Designing a minibinder against a Zymobacter STAS domain protein

The target is an anti-sigma-factor antagonist (STAS) domain protein from Zymobacter: MNAQATMEQGRVTMDAGRQVLSLQGPVSFDTAALLADEGCRLLKQVAPETAVSIDARGVQHSSSATLTVVLEWWRALNARQLRLKDVLLPEQMRPLVALSGLNRILPER

The starting design is a 72-residue minibinder: SSSSSSKKKKAFANLVKRLLRSYLKQAKKSDDPEIKALPDKIEAVLEALDKGPSEKALDAGIAVLIAYAALQ

The site combines target loop residues F29, D30 and G101 with helical surfaces around A32 to D37, S64 to R75 and S100 to I105. Binder helix 1 lays F12, L15 and L19 along target A32, T68, L71 and E72, while I62, I66, A69 and A70 of helix 3 reach from target F29 to R104. All structures and outcomes here come from computation, not from measured binding. Each mutant is made from the running best, initially the starting design, and compared with it.

L19F+L65K is predicted to diminish binding sharply. Binder L19 sits against target L71, E72 and R75, and L65 grazes T68 and L71; the mutant has no reliable pose. Either the rigid ring or a charge near target L71 could be responsible.

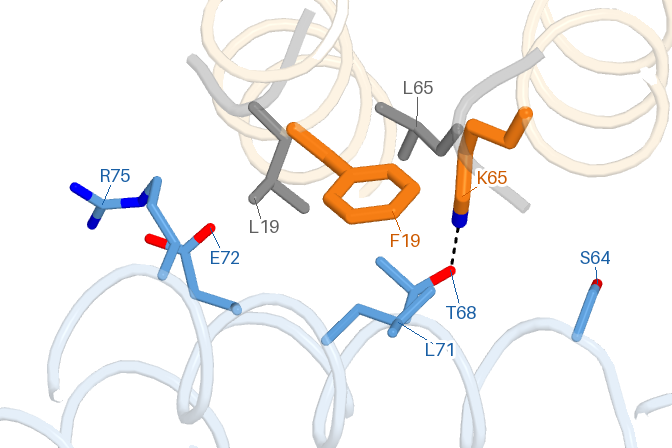
L19F+L65K near target S64, T68, L71, E72 and R75, with old side chains gray, new ones orange and target residues blue. Dashes in these pictures mark polar contacts in a single prediction; the description keeps to bonds found in a majority of the models.

L19D is expected to reduce affinity greatly, and no convincing complex forms in the model. Aspartate probably fails to cover target L71 as leucine does, and it brings a negative charge toward target E72.

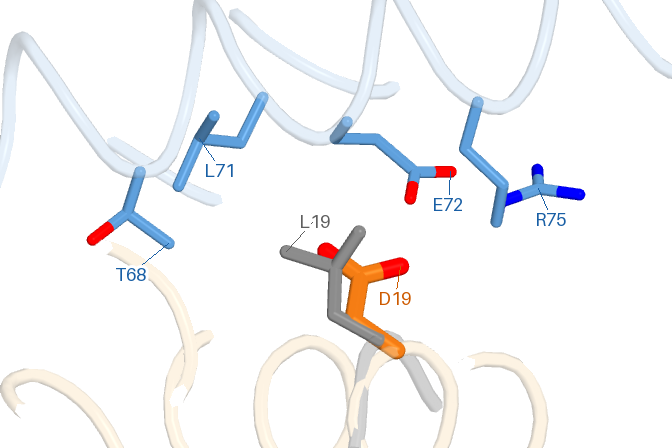
L19D, overlaid on the earlier design's pose, with target T68, L71, E72 and R75.

S5H+L19M is predicted to bind better and becomes the running best. H5, like the serine, only brushes target D30. M19 keeps target L71 and E72 but trades R75 for T68, while binder Q72 gains target W74 and S22 leaves R75. The flexible methionine may fit this surface well, although neither mutation is tested alone.

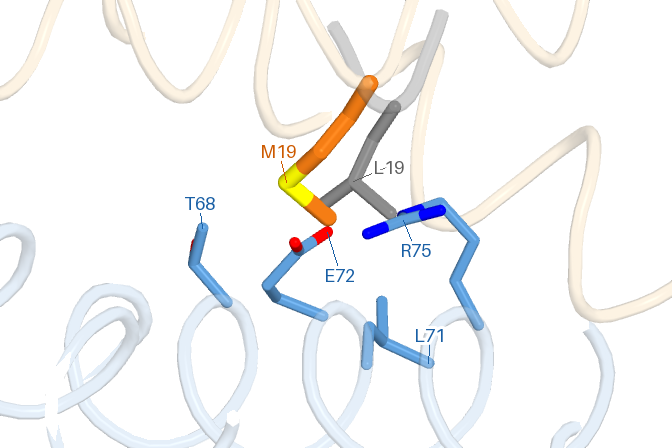
L19M beside target T68, L71, E72 and R75.

K8G is predicted to boost binding greatly and is carried forward. The lysine rests on target D30, whereas glycine hardly touches it or F29. However, binder K9 now reaches target F29, M19 gains R75, and S22 hydrogen-bonds to R75, though L15 leaves target A33 and A36, and I66 leaves L67. Removing the side chain may let helix 1 settle more favorably.

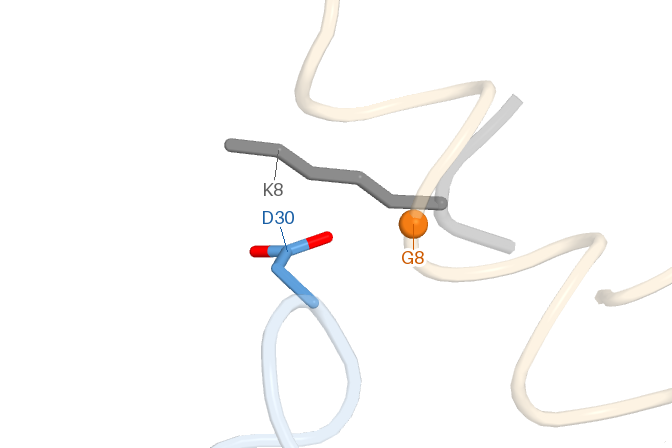
K8G beside target D30.

For L58V+I66T, the predicted effect is strongly negative. In helix 3, L58 lies against target F29, which the shorter valine no longer holds. T66 keeps target L102 and adds S100, but is more polar than isoleucine. Both mutations remove nonpolar surface, a plausible cost, and binder S22 also loses its hydrogen bond to target R75.

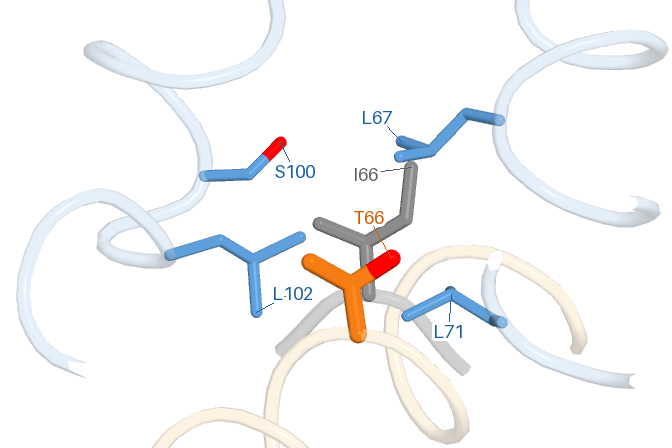
I66T among target L67, L71, S100 and L102.

L15V+M19I is predicted to bind far worse. V15 retains target E72 and adds A33, but I19 gives up T68 and R75. Binder R18 gains a salt bridge to target E72 while approaching the like-charged R75, which S22 and Y23 release. Two side chains branched near the backbone may suit this stretch poorly.

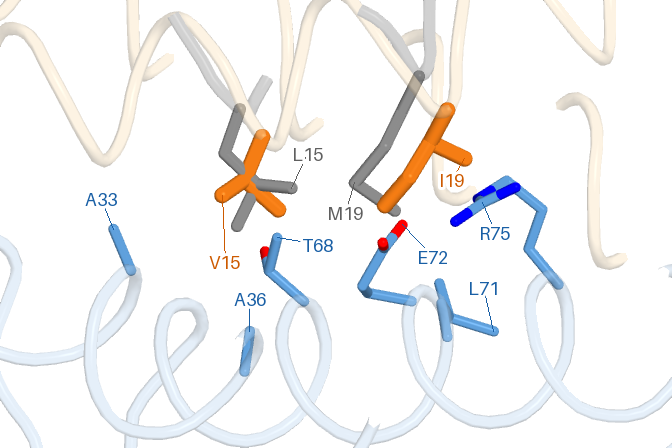
L15V+M19I with target A33, A36, T68, L71, E72 and R75.

G8M+A69I is expected to reduce affinity severely, leaving no dependable pose. Both mutations add bulk, one beside target F29 and D30 and the other where binder A69 meets target L71. Crowding at either place could explain the result.

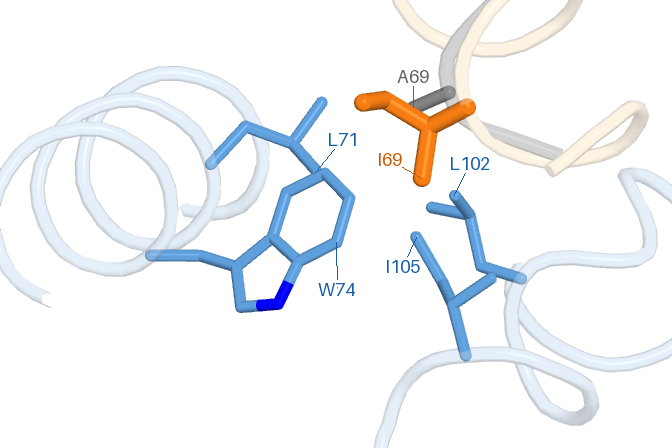
A69I, overlaid on the earlier design's pose, with target L71, W74, L102 and I105.

M19F has a large negative predicted effect. Methionine spans target T68, L71, E72 and R75, but with phenylalanine the binder finds no clear placement. This single mutation suggests that hydrophobicity is not enough here and that shape matters too.

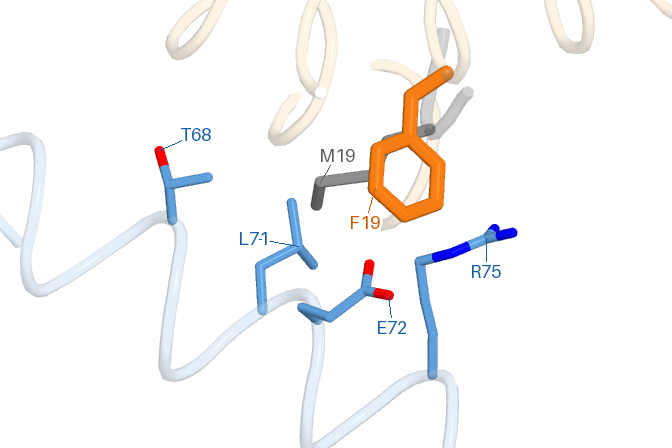
M19F beside target T68, L71, E72 and R75.

M19E+D59Y is predicted to diminish binding greatly, again without a trustworthy pose. Glutamate has nearly the reach of methionine but puts a negative charge by target L71 and E72, echoing L19D. The tyrosine replaces an aspartate that skims target F29 and S64, and its share of the loss is unknown.

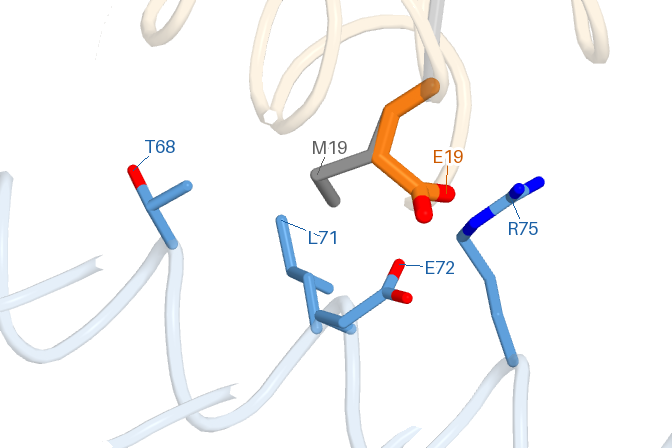
M19E, overlaid on the earlier design's pose, with target T68, L71, E72 and R75.

L15F is predicted to bind worse. The ring leaves target E72 for A32, A33, A36 and T68, while binder M19 and S22 lose target R75 and E55 loses F29. A broader local contact seems to come at the expense of the fit elsewhere.

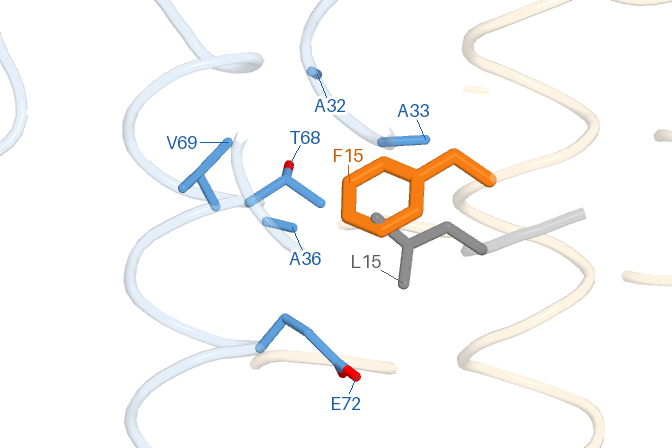
L15F among target A32, A33, A36, T68, V69 and E72.

M19I+I62M is expected to reduce affinity. I19 holds only target E72, and M62 keeps S64 but loses the F29 contact that isoleucine makes. Binder S22 and Y23 also release target R75. Isoleucine again covers less than M19 does, though either mutation may contribute.

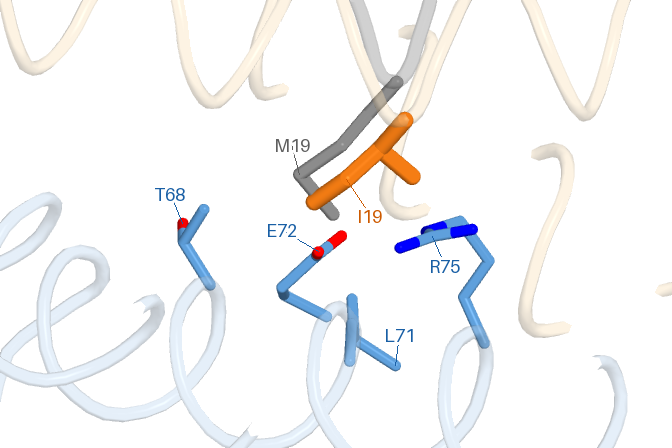
M19I beside target T68, L71, E72 and R75.

The predicted effect of A70V is negative. Valine keeps the alanine's contact with target G101 and adds L102, yet binder M19, S22 and Y23 all lose target R75. Extra bulk at the end of helix 3 may shift the binder enough to disturb helix 1.

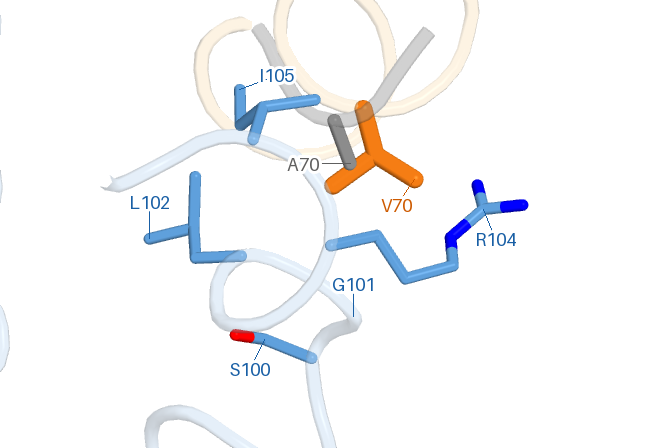
A70V with target S100, G101, L102, R104 and I105.

H5K leaves predicted binding essentially unchanged, so histidine stays. H5 touches target D30 in the running best, and lysine does the same. The positive charge brings no evident benefit, perhaps because this position lies at the exposed edge of the interface.

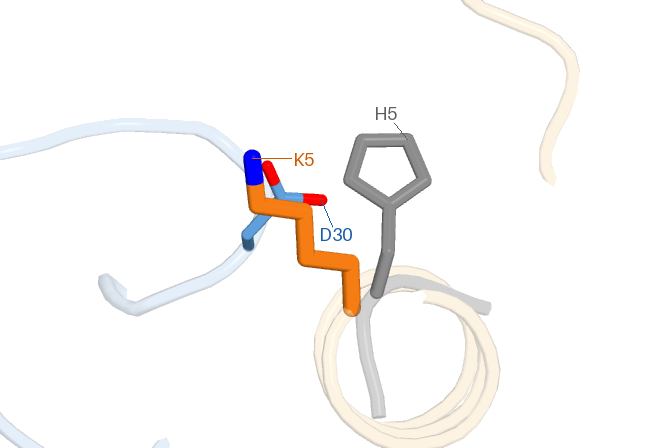
H5K beside target D30.

G8N+M19W is predicted to bind much worse, and the model cannot place it with confidence. Asparagine restores a side chain near target D30, while tryptophan puts a large ring into the space by target T68 and L71. Given M19F, the ring might suffice, but the two effects are not separated.

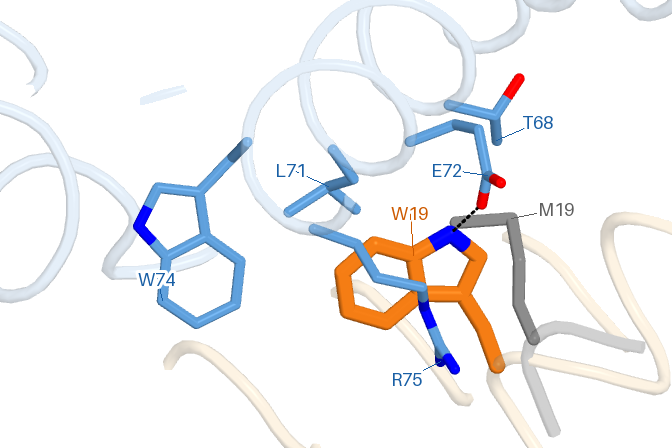
M19W with target T68, L71, E72, W74 and R75.

F12Y+L58V is predicted to diminish binding. Y12 preserves the phenylalanine's contacts with target F29, A32, A65 and T68 and adds a hydrogen bond to T68. However, V58 again loses target F29, as do binder K9, E55 and I62. Poorer cover of that ring may outweigh the new bond; tyrosine alone is untested.

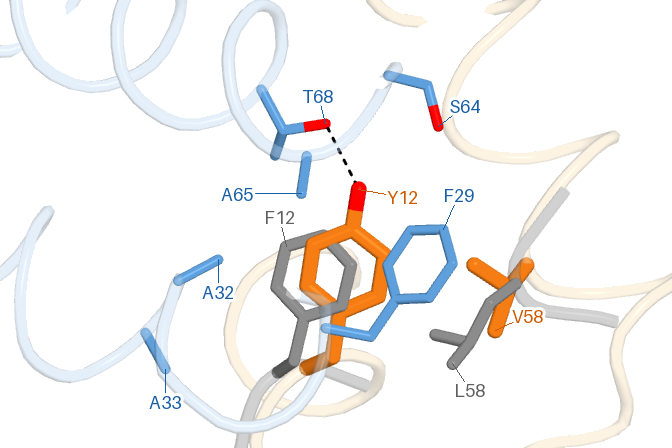
F12Y+L58V with target F29, A32, A33, S64, A65 and T68.

F12M+A69G is expected to reduce affinity drastically, and no well-defined pose remains. The mutant removes both the aromatic ring lying between target F29 and T68 and the methyl group against target L71. Glycine may also destabilize helix 3, so several causes are possible.

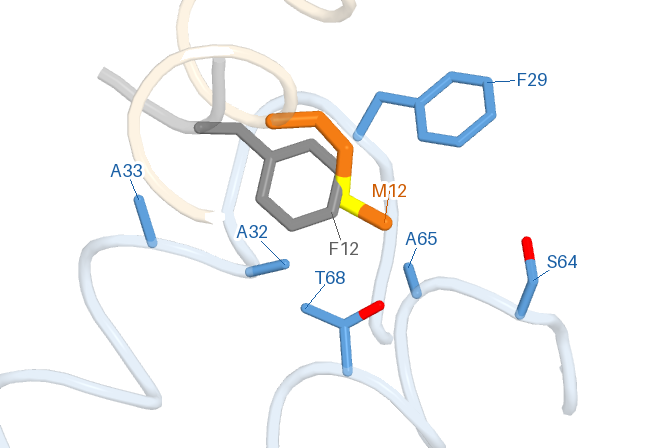
F12M among target F29, A32, A33, S64, A65 and T68.

For F12W+Q72I, the predicted effect is large and negative. W12 retains target F29 and T68 but loses A32 and A65, suggesting that the bigger ring cannot sit as closely. At the binder's C terminus, I72 only grazes target W74, against which the glutamine rests, and this may add to the cost.

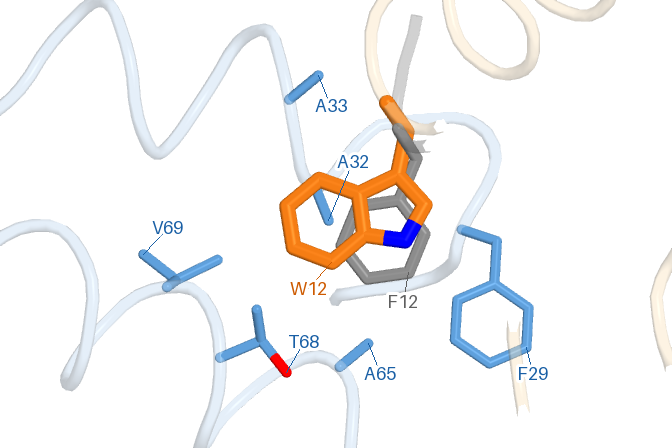
F12W among target F29, A32, A33, A65, T68 and V69.

D59E is expected to enhance affinity and becomes the running best. Aspartate scarcely reaches target F29 and S64, whereas glutamate lies against F29 and hydrogen-bonds to S64. The extra methylene apparently supplies the needed reach, with the charge unchanged and no contacts lost elsewhere.

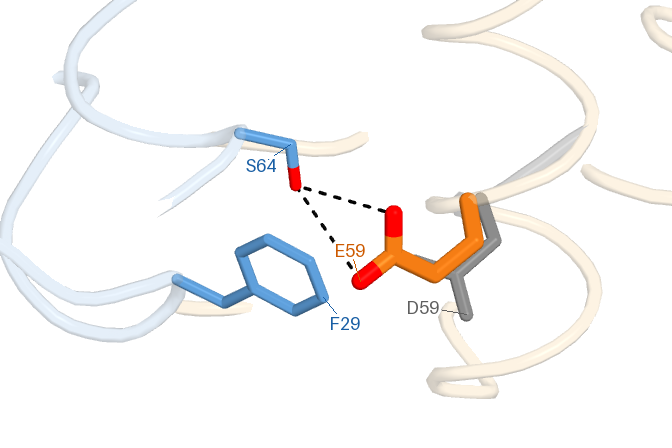
D59E beside target F29 and S64.

G8R is predicted to bind far worse. Arginine contacts target D30, as the original lysine does, but binder K9 and E55 lose target F29 and F12 loses A65. This supports the inference that a long side chain here hinders the seating of helix 1, even with a complementary charge.

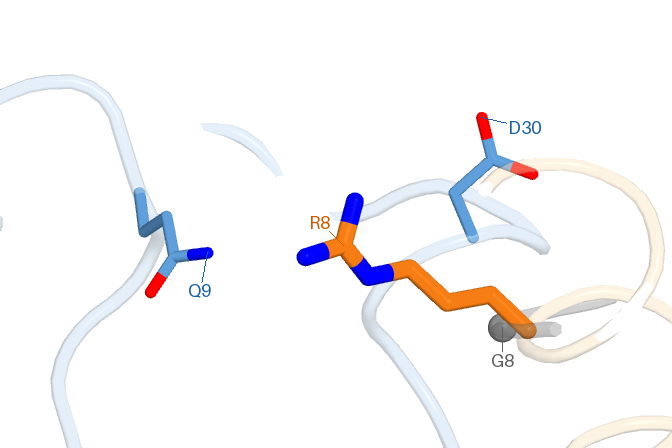
G8R with target Q9 and D30.

The best design overall carries S5H+K8G+L19M+D59E and is predicted to bind far better than the start, with a confidently modelled interface: SSSSHSKGKKAFANLVKRMLRSYLKQAKKSDDPEIKALPDKIEAVLEALDKGPSEKALEAGIAVLIAYAALQ

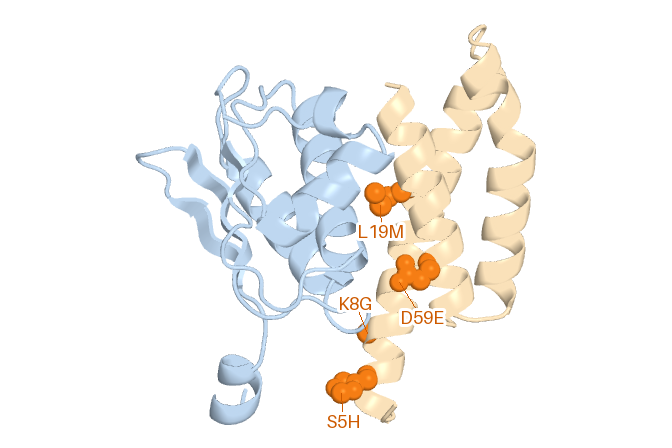
The final complex, with the target pale blue, the binder pale orange and side chains that differ from the start as orange spheres.

For this target, the predictions favor close cover of two regions. The first centers on target F29, surrounded by binder K9, F12, E55, L58, E59 and I62. They favor glycine at binder position 8 to leave room, and glutamate at 59 to reach target S64. Phenylalanine at 12, leucine at 58 and isoleucine at 62 are worth keeping, although their replacements are tested only in pairs. Position 5 accepts histidine or lysine.

The second region runs from target T68 to R75. Here the predictions favor a flexible, nonpolar methionine at binder position 19 and leucine at 15, with S22 and Y23 engaging target R75. Alongside, binder I66 covers target L102, and the small A69 and A70 sit against target L71 and G101, with a backbone hydrogen bond from A70 to R104.

The predictions argue against acidic or aromatic residues at binder position 19, long side chains at 8, and added bulk at 15 or 70. A new local contact tends not to pay when the binder's hold on target F29 or R75 is lost with it.